# Antibody variants against a DUF222 domain-containing protein

The target is a DUF222 domain-containing protein from Actinomycetes.

Target sequence: MSRSEGRPTLVRATDAAAGLKSGTWESVHALAVLAMVSRDSSVLERAHTTAAGLKPGTWESVVALARLAEAEQDLGSIA

Starting antibody Fv, numbered sequentially along each chain: VH: QVQLQQSGAELVRPGTSVKVSCKASGYTFTLFNMEWIKQRPGQGLEWIGVISPKNGKTNYNEKFRVKATLTADKSSSTAYMQLSSLTSDDSAVYFCARDSYDYWGQGTLVTVSA VL: DIVMTQAAPSVPVTPGESVSISCRSSKSLLDSNGYADLFWFLQRPGQSPQVLIYRVFLRASGVPDRFSGSGSGTAFTLRISRVEAEDVGVYYCMQSLESPRTFGSGTRLEIK

A model of the two together, with the target as the first chain:
Amino acid sequence: MSRSEGRPTLVRATDAAAGLKSGTWESVHALAVLAMVSRDSSVLERAHTTAAGLKPGTWESVVALARLAEAEQDLGSIA
Amino acid sequence: QVQLQQSGAELVRPGTSVKVSCKASGYTFTLFNMEWIKQRPGQGLEWIGVISPKNGKTNYNEKFRVKATLTADKSSSTAYMQLSSLTSDDSAVYFCARDSYDYWGQGTLVTVSA
Amino acid sequence: DIVMTQAAPSVPVTPGESVSISCRSSKSLLDSNGYADLFWFLQRPGQSPQVLIYRVFLRASGVPDRFSGSGSGTAFTLRISRVEAEDVGVYYCMQSLESPRTFGSGTRLEIK
Repeated sequence: MSRSEGRPTLVRATDAAAGLKSGTWESVHALAVLAMVSRDSSVLERAHTTAAGLKPGTWESVVALARLAEAEQDLGSIA
Repeated sequence: QVQLQQSGAELVRPGTSVKVSCKASGYTFTLFNMEWIKQRPGQGLEWIGVISPKNGKTNYNEKFRVKATLTADKSSSTAYMQLSSLTSDDSAVYFCARDSYDYWGQGTLVTVSA
Repeated sequence: DIVMTQAAPSVPVTPGESVSISCRSSKSLLDSNGYADLFWFLQRPGQSPQVLIYRVFLRASGVPDRFSGSGSGTAFTLRISRVEAEDVGVYYCMQSLESPRTFGSGTRLEIK
């Protein structure tokens, strides 16, 4: 069987994230979601770095930045 | 390169206070909460609490709520832990670690001696 | 508080062989996403703890693939294959689901 088929889905997601491109709204969105599910603040930091290349004023960038903001609140919660 | 550099060892008397610093570099300080952990010699690890450098909010292990005060200074990228009313039970190595625990400071030995 | 139990205080191993270290929690560590919030750390003598595994399964950056985590809910295992001399130290599990975060008492890995 393929190694990826027998592994937890979260592990597969983290591995797949290695190939995400900088500066795209798709990558920002994906990294924000992954940060929340993995509880990994370094993924959140990568999402921020990726977001630096987003063009302002597109609905896609707005959605991606909103997800990033959600991830910031989720991972920053101390309760 | 992410680094958490803690202040040096402290030798202090019972009943006094001490303030340990943890200076962060190589990452966005406000994006990561800062955790504090105690380890007595030859013993396990105890979580003291966490501070958000973004807004200064804290959450303490109730065991340490009176003993420890956590603060953070955004302008210097430095987190602080003050321990008050020191007793011999407070003699330990104290670590800072950023959220997700992927980077830890080197530890600060506090020795409380009469 | 969630109690984290590491029943074995030490585990001897022959270099090149595999070992498993167990950890149990007093309640489920599953969060709202259905994943457990469980860490494994190694503390080598005189050093700070180093994260090996987070989220039960995820290897921290730079951790060799001979380290793997497994488990669910309340029972967790760290597996180390092809043990090397550098693996000597104390292994701790920790839950981060609830405040206060709590650690297991540690399991010392010893080369025999």

All structures and binding effects described here come from computational prediction, not laboratory measurement.

## 1. Heavy F32L/D99L

If heavy F32L/D99L is tested, it should come out ahead of the starting design, and it becomes the baseline. In CDR-H1, heavy F32 lies against target S41, S42 and E45, while the smaller leucine keeps only S41. In CDR-H3, heavy L99 trades the aspartate's hydrogen bond to target S41 for one made through the backbone, and also reaches target L75. This new hydrophobic pairing may explain the gain, although the two swaps are not separated.

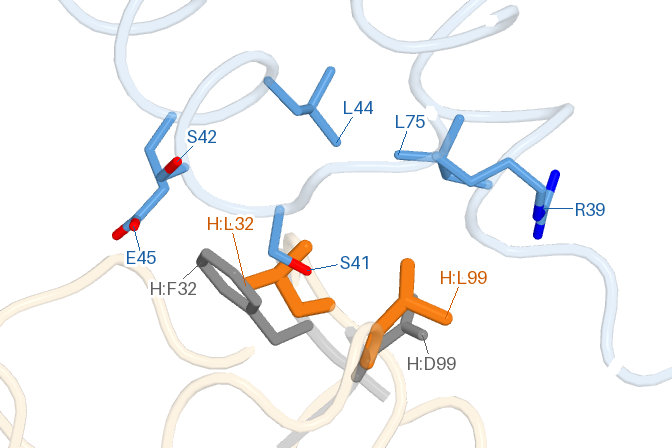
Heavy F32L/D99L near target S41, S42, E45 and L75, with old side chains in gray, new ones in orange and target residues in blue. Dashes in these pictures mark polar contacts in a single prediction; a bond that most other predictions lack is treated as absent in the text.

## 2. Heavy L31F

In complex with the target, heavy L31F is predicted to reduce affinity, so the baseline stands. Heavy L31, in CDR-H1, nestles among the helical target residues L44, E45, H48 and E72, whereas phenylalanine retains only H48. Both side chains are hydrophobic, which suggests that shape matters here and that the rigid ring fits less well.

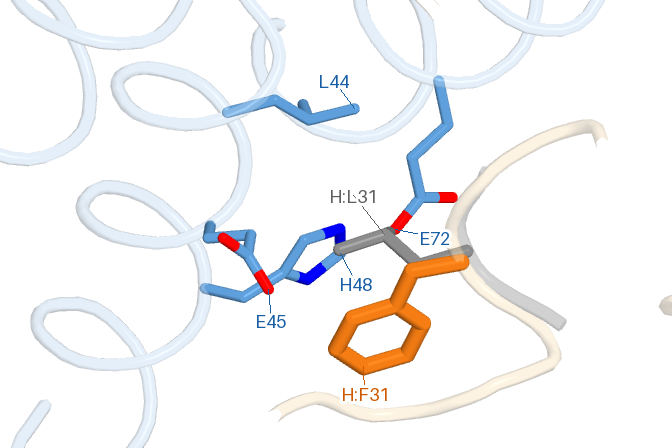
Heavy L31F beside target L44, E45, H48 and E72.

## 3. Heavy N33H/light L58R

The computed verdict on heavy N33H/light L58R is greatly reduced binding, and neither swap is kept. In the baseline, heavy N33 in CDR-H1 hydrogen-bonds to the backbone of target G76 and S77, while light L58 in CDR-L2 rests against target L10 and V11. The variant cannot be placed reliably on the target, so its contacts are unknown. A ring against the backbone or a charge on the hydrophobic patch could each be responsible.

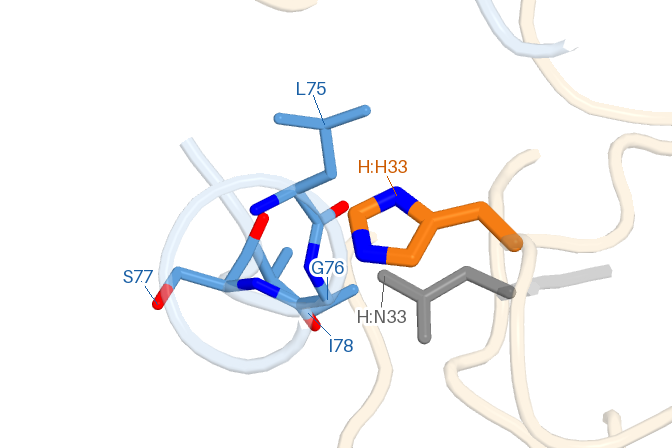
Heavy N33H with target L75, G76, S77 and I78.

## 4. Heavy L99Y

With heavy L99Y, the binder is expected to hold the target about as strongly, and leucine stays in the baseline. Tyrosine preserves both the backbone hydrogen bond to target S41 and the contact with target L75. It adds a hydrogen bond to target R39, while neighbouring heavy S100 rearranges its own bonds. The position appears to accept either an aliphatic or an aromatic side chain, with no clear reward for the added polar contact.

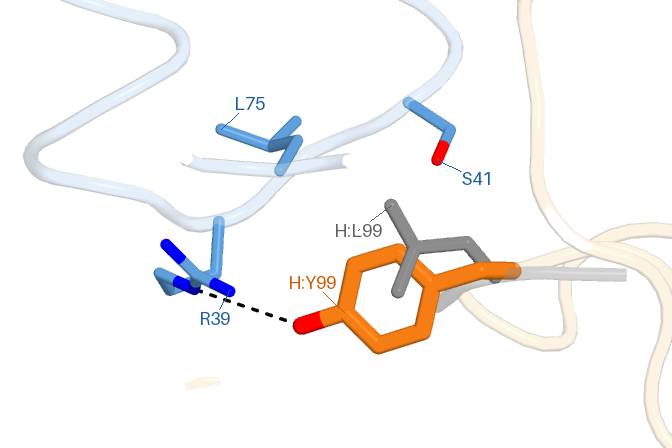
Heavy L99Y among target R39, S41 and L75.

## 5. Heavy L32P/light S99G

If tested, heavy L32P/light S99G should finish roughly level with the baseline, which is retained. Proline only grazes target S41, where leucine sits more closely, and light position 99 in CDR-L3 remains at the fringe of target A79. Heavy R98 exchanges its salt bridge to target E45 for a hydrogen bond to target S42, while heavy T28 picks up hydrogen bonds to E45. These shifts may offset one another.

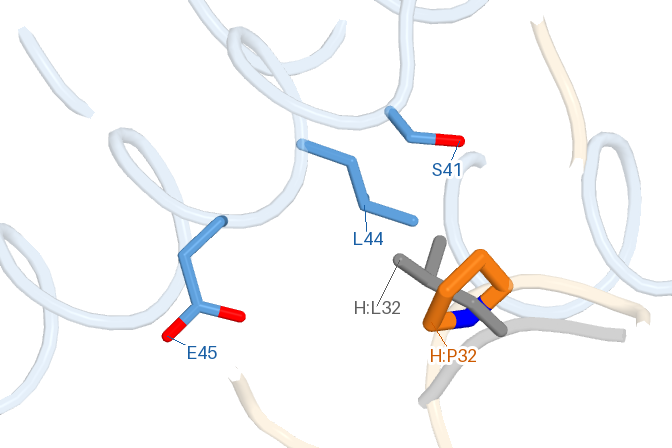
Heavy L32P near target S41, L44 and E45.

## 6. Heavy L31K/light L58M

Heavy L31K/light L58M is modelled as an affinity-reducing change and is set aside. Heavy K31 forms a salt bridge with target E72 and still meets H48, but gives up the leucine's contacts with L44 and E45. Light M58 keeps target L10 and V11 and extends to T14. The lost fit at heavy 31 is a plausible cause, since an exposed salt bridge often repays little, but the methionine may also contribute.

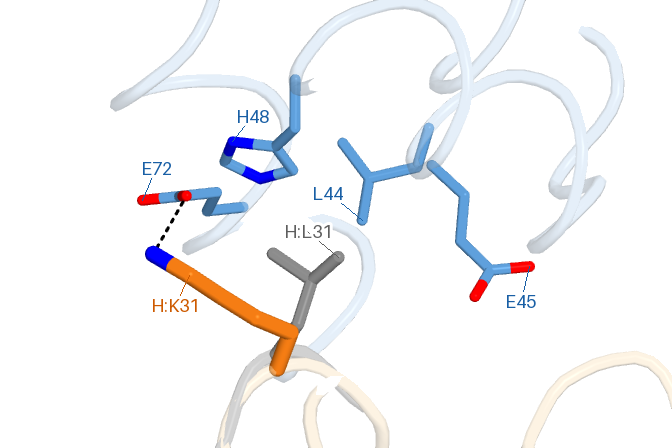
Heavy L31K beside target L44, E45, H48 and E72.

## 7. Heavy N33A

The predicted verdict on heavy N33A is reduced binding, so asparagine remains. Alanine cannot reproduce the amide's hydrogen bonds to the backbone of target G76 and S77. It also loses the close fit against G76 and merely brushes target I78. This single swap suggests that the backbone exposed where the target helix ends needs a polar partner of suitable reach.

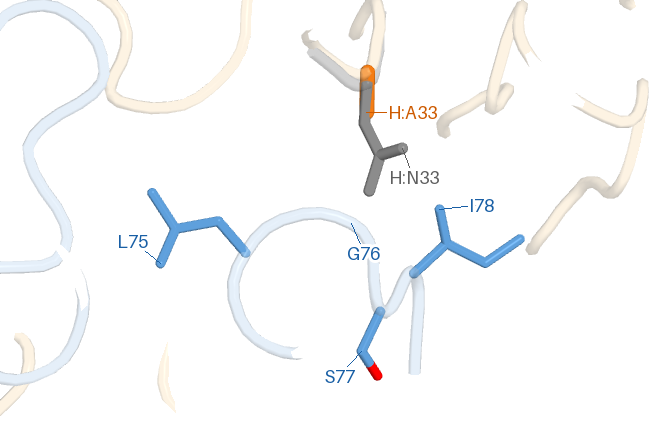
Heavy N33A with target L75, G76, S77 and I78.

## 8. Light N33F

With light N33F, the binder is predicted to grip the target more strongly, and this swap joins heavy F32L/D99L in the baseline. The CDR-L1 asparagine hardly reaches target V37, whereas phenylalanine lies against both M36 and V37. Covering these hydrophobic helix residues probably drives the gain, perhaps helped by a new salt bridge between light D37 and target R39. Heavy N33 loses its hydrogen bond to target S77, so that bond seems dispensable.

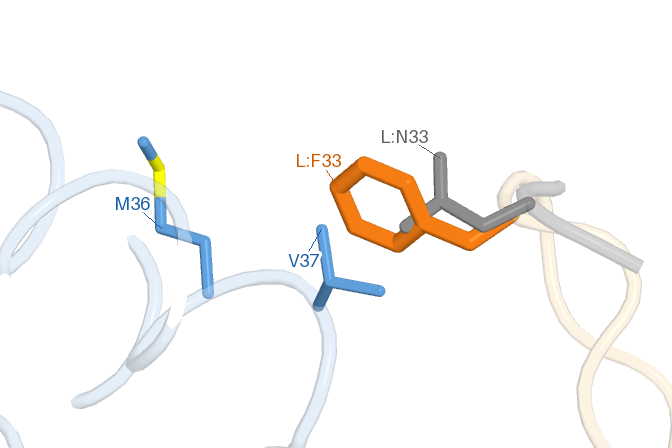
Light N33F beside target M36 and V37.

## 9. Heavy L31V/T58V

In a test, heavy L31V/T58V should fall behind the baseline, and the pair is not carried forward. Heavy V31 still meets target L44 and H48 but no longer reaches E45 or E72. Heavy position 58, in CDR-H2, only skims target I78 as either threonine or valine. The contacts therefore point to the shortened side chain at heavy 31, although this pair alone cannot establish that.

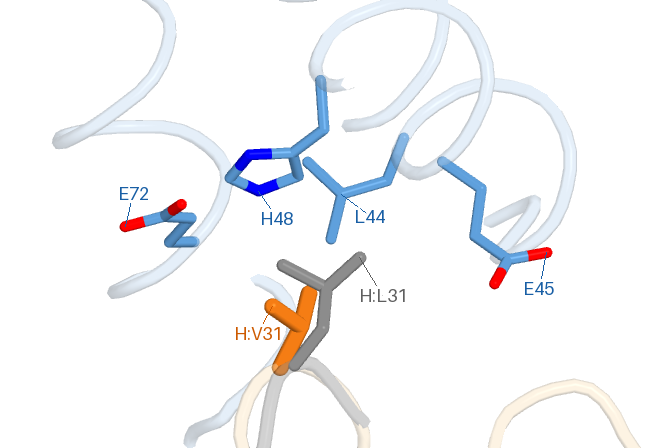
Heavy L31V, from the paired swap, near target L44, E45, H48 and E72.

## 10. Heavy L31V

On its own, heavy L31V is also computed to lower affinity, leaving the baseline unchanged. Valine again keeps target L44 and H48 while losing E45 and E72. The swap is thus sufficient for a predicted loss without heavy T58V. Leucine's additional carbon and more distant branch apparently let it span a surface that valine cannot.

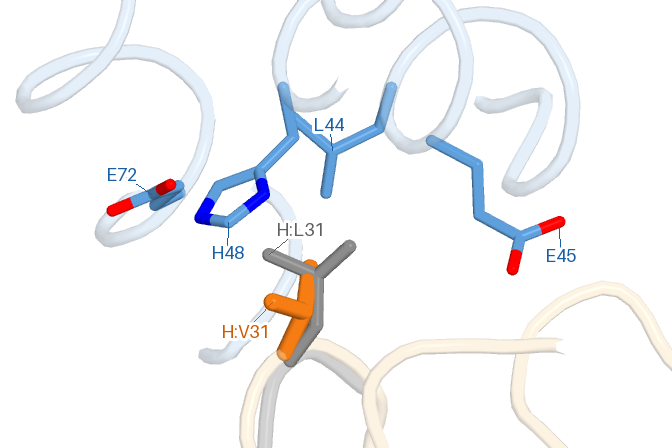
Heavy L31V alone near target L44, E45, H48 and E72.

## 11. Heavy L31N/light F33N

The modelled verdict on heavy L31N/light F33N is weaker binding, and both swaps are dropped. Heavy N31 hydrogen-bonds to target E45 but abandons L44, H48 and E72, and heavy R98 loses its salt bridge to E45. Light N33 makes only glancing contact with target M36 and V37. Because this reversion undoes the favorable swap of trial 8, the cost of heavy L31N itself remains uncertain.

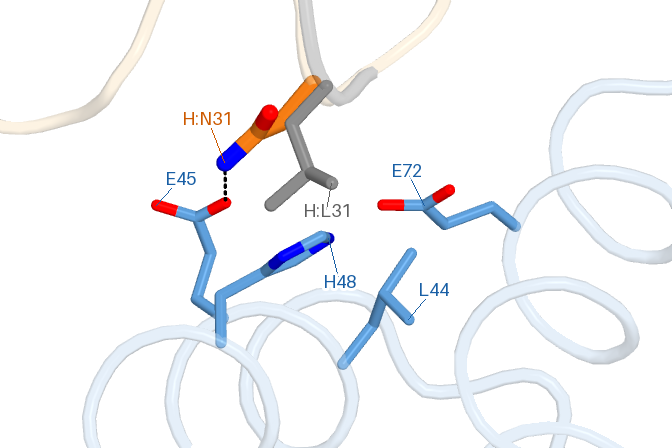
Heavy L31N beside target L44, E45, H48 and E72.

## 12. Light D31W/Y54R

With light D31W/Y54R, the binder is expected to bind far less strongly, so the baseline holds. In CDR-L1, light D31 lies at the edge of target R39, and the tryptophan settles against V37. Framework residue light Y54 both leans on and hydrogen-bonds to target D40, whereas arginine forms a salt bridge with it.

These gains come with losses nearby. Light F33 leaves target M36, light F57 leaves target L10, and light D37 loses its salt bridge to target R39, which now lies close to the like charge of light R55. Disturbance of this network may explain the drop, but it cannot be assigned to either swap.

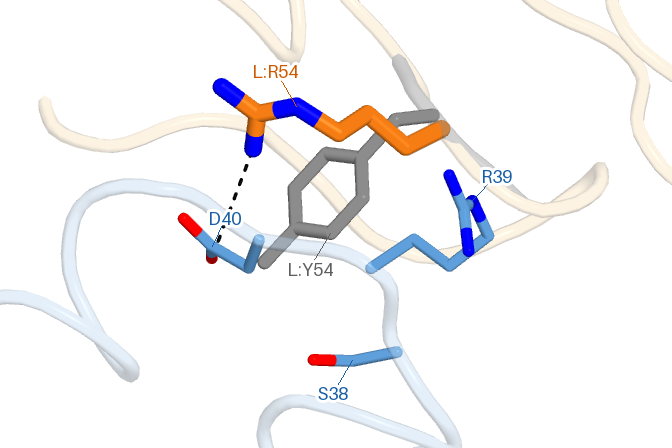
Light Y54R with target S38, R39 and D40.

## 13. Heavy Y27N/light F57S

If heavy Y27N/light F57S is tested, it should come out far behind the baseline, and it is discarded. Heavy Y27 in CDR-H1 has only marginal contact with target E45, while light F57 in CDR-L2 covers target P8, L10 and V11. No dependable bound structure emerges for the variant. Serine would probably leave that hydrophobic patch uncovered, although removing the tyrosine could also unsettle CDR-H1.

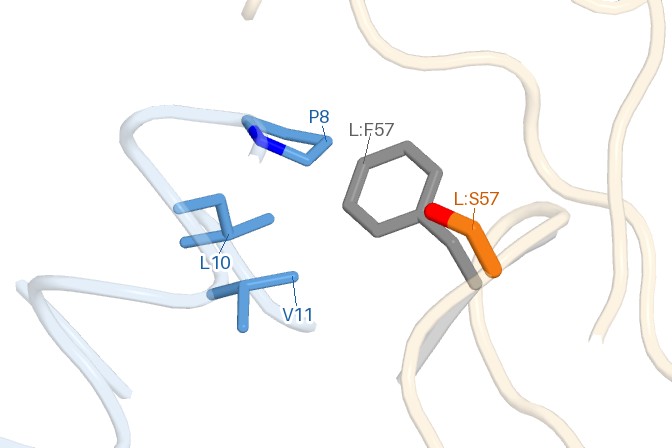
Light F57S near target P8, L10 and V11, with the variant laid onto the baseline pose.

## 14. Heavy N33R/light L58M

For the complex, heavy N33R/light L58M is a predicted loss of affinity and is not adopted. Arginine replaces the hydrogen bond to target G76 with bonds to the backbone of L75 and S77, and lies along G76 and I78. However, its charge approaches target R39, and heavy N59 loses its hydrogen bond to the I78 backbone. Light M58 keeps target L10 and V11 but trades S38 for T14. Repulsion and a poorer backbone fit may outweigh the new contacts, though the methionine's share is unknown.

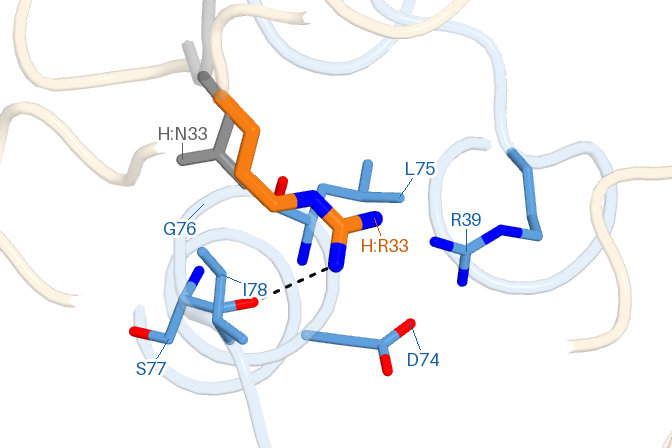
Heavy N33R among target R39, L75, G76, S77 and I78.

## 15. Heavy L32V/R98H

The computed verdict on heavy L32V/R98H is sharply reduced binding, so the baseline is kept. Heavy V32 retains target S41 but loses E45. In CDR-H3, the shorter, mostly neutral heavy H98 gives up the arginine's salt bridge to E45 and scarcely reaches S41. The bond from heavy L99 to target S41 and the bridge from light D37 to target R39 also disappear. Since trial 5 loses the E45 bridge without a clear penalty, this wider disruption seems the likelier explanation.

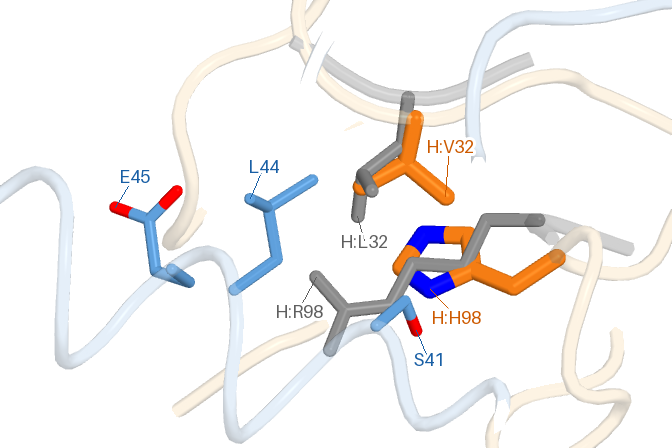
Heavy L32V/R98H near target S41, L44 and E45.

## 16. Heavy N33F

With heavy N33F, the binder is predicted to hold the target much less strongly, and asparagine is retained. The ring still contacts target G76 but cannot hydrogen-bond to its backbone, and heavy N59 again loses its bond to target I78. Read alongside the alanine, histidine and arginine variants, this suggests that the site needs both the compact size and the hydrogen bonding of asparagine.

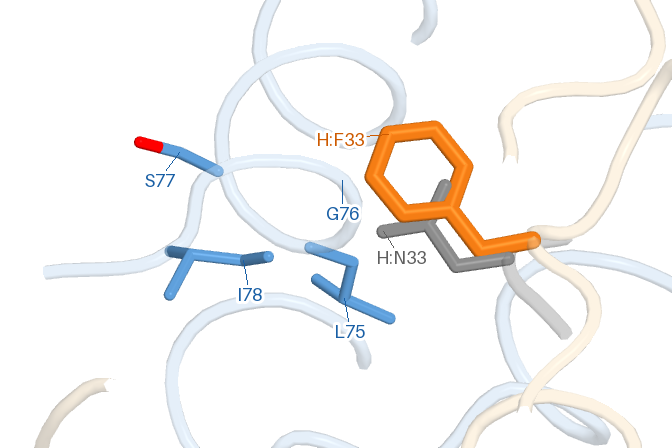
Heavy N33F with target L75, G76, S77 and I78.

## 17. Heavy S100V/light Y35P

If tested, heavy S100V/light Y35P should trail the baseline by a wide margin, and it is not taken up. Heavy S100 in CDR-H3 hydrogen-bonds to the backbone and side chain of target S41, while light Y35 in CDR-L1 rests on target L10 and V37. The variant's binding mode is too uncertain to interpret. Valine lacks the hydroxyl, and proline removes the aromatic ring and may distort the loop, so either could be responsible.

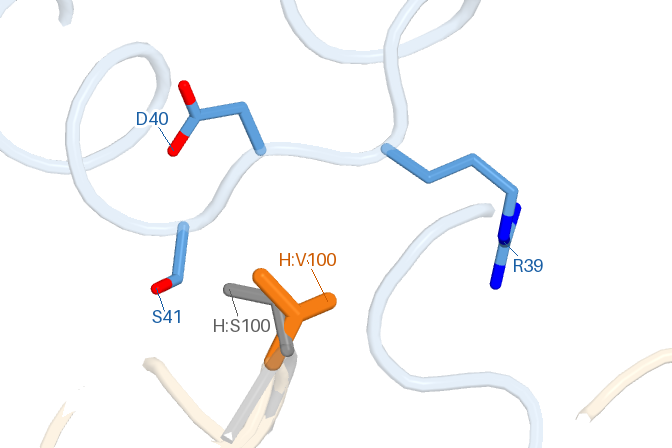
Heavy S100V beside target R39, D40 and S41.

## The resulting design and the target's preferences

The best design carries heavy F32L/D99L and light N33F. It has a confidently modelled interface and is predicted to bind more strongly than the starting antibody.

Final sequence: VH: QVQLQQSGAELVRPGTSVKVSCKASGYTFTLLNMEWIKQRPGQGLEWIGVISPKNGKTNYNEKFRVKATLTADKSSSTAYMQLSSLTSDDSAVYFCARLSYDYWGQGTLVTVSA VL: DIVMTQAAPSVPVTPGESVSISCRSSKSLLDSFGYADLFWFLQRPGQSPQVLIYRVFLRASGVPDRFSGSGSGTAFTLRISRVEAEDVGVYYCMQSLESPRTFGSGTRLEIK

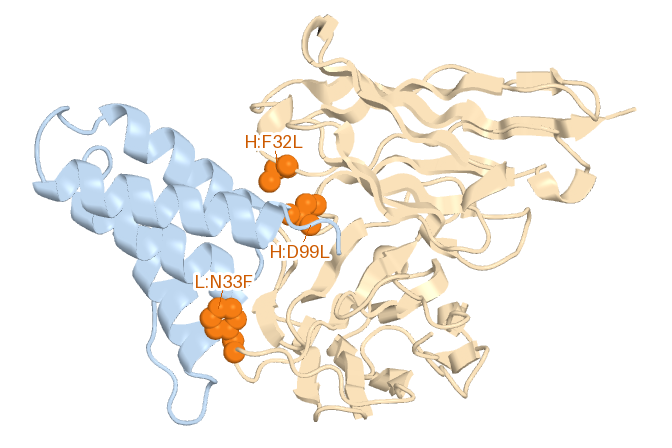
The whole final complex, with the target in pale blue, the binder in pale orange and side chains that differ from the start as orange spheres.

The predictions favor hydrophobic side chains matched to the shape of the target's surface. The clearest cases are phenylalanine at light 33, over target M36 and V37, and leucine at heavy 31, spanning target L44, E45, H48 and E72. At heavy 99, leucine and tyrosine serve about equally against target L75, and heavy 32 appears to need no ring. Light Y35, F57 and L58 cover the patch formed by target P8, L10, V11 and V37, although they are altered only in paired swaps.

Among polar contacts, the predictions most clearly favor asparagine at heavy 33, bonded to the target G76 backbone, with heavy N59 holding I78 nearby. With less direct evidence, they also favor keeping heavy S100 at target S41, heavy R98 at target E45, light Y54 at target D40 and light D37 at target R39.

The changes they disfavor are shortening or enlarging heavy L31, replacing heavy N33 and, more tentatively, crowding positive charge around target R39. On this target, a new salt bridge or hydrogen bond brings no predicted advantage when it comes at the expense of a close existing fit.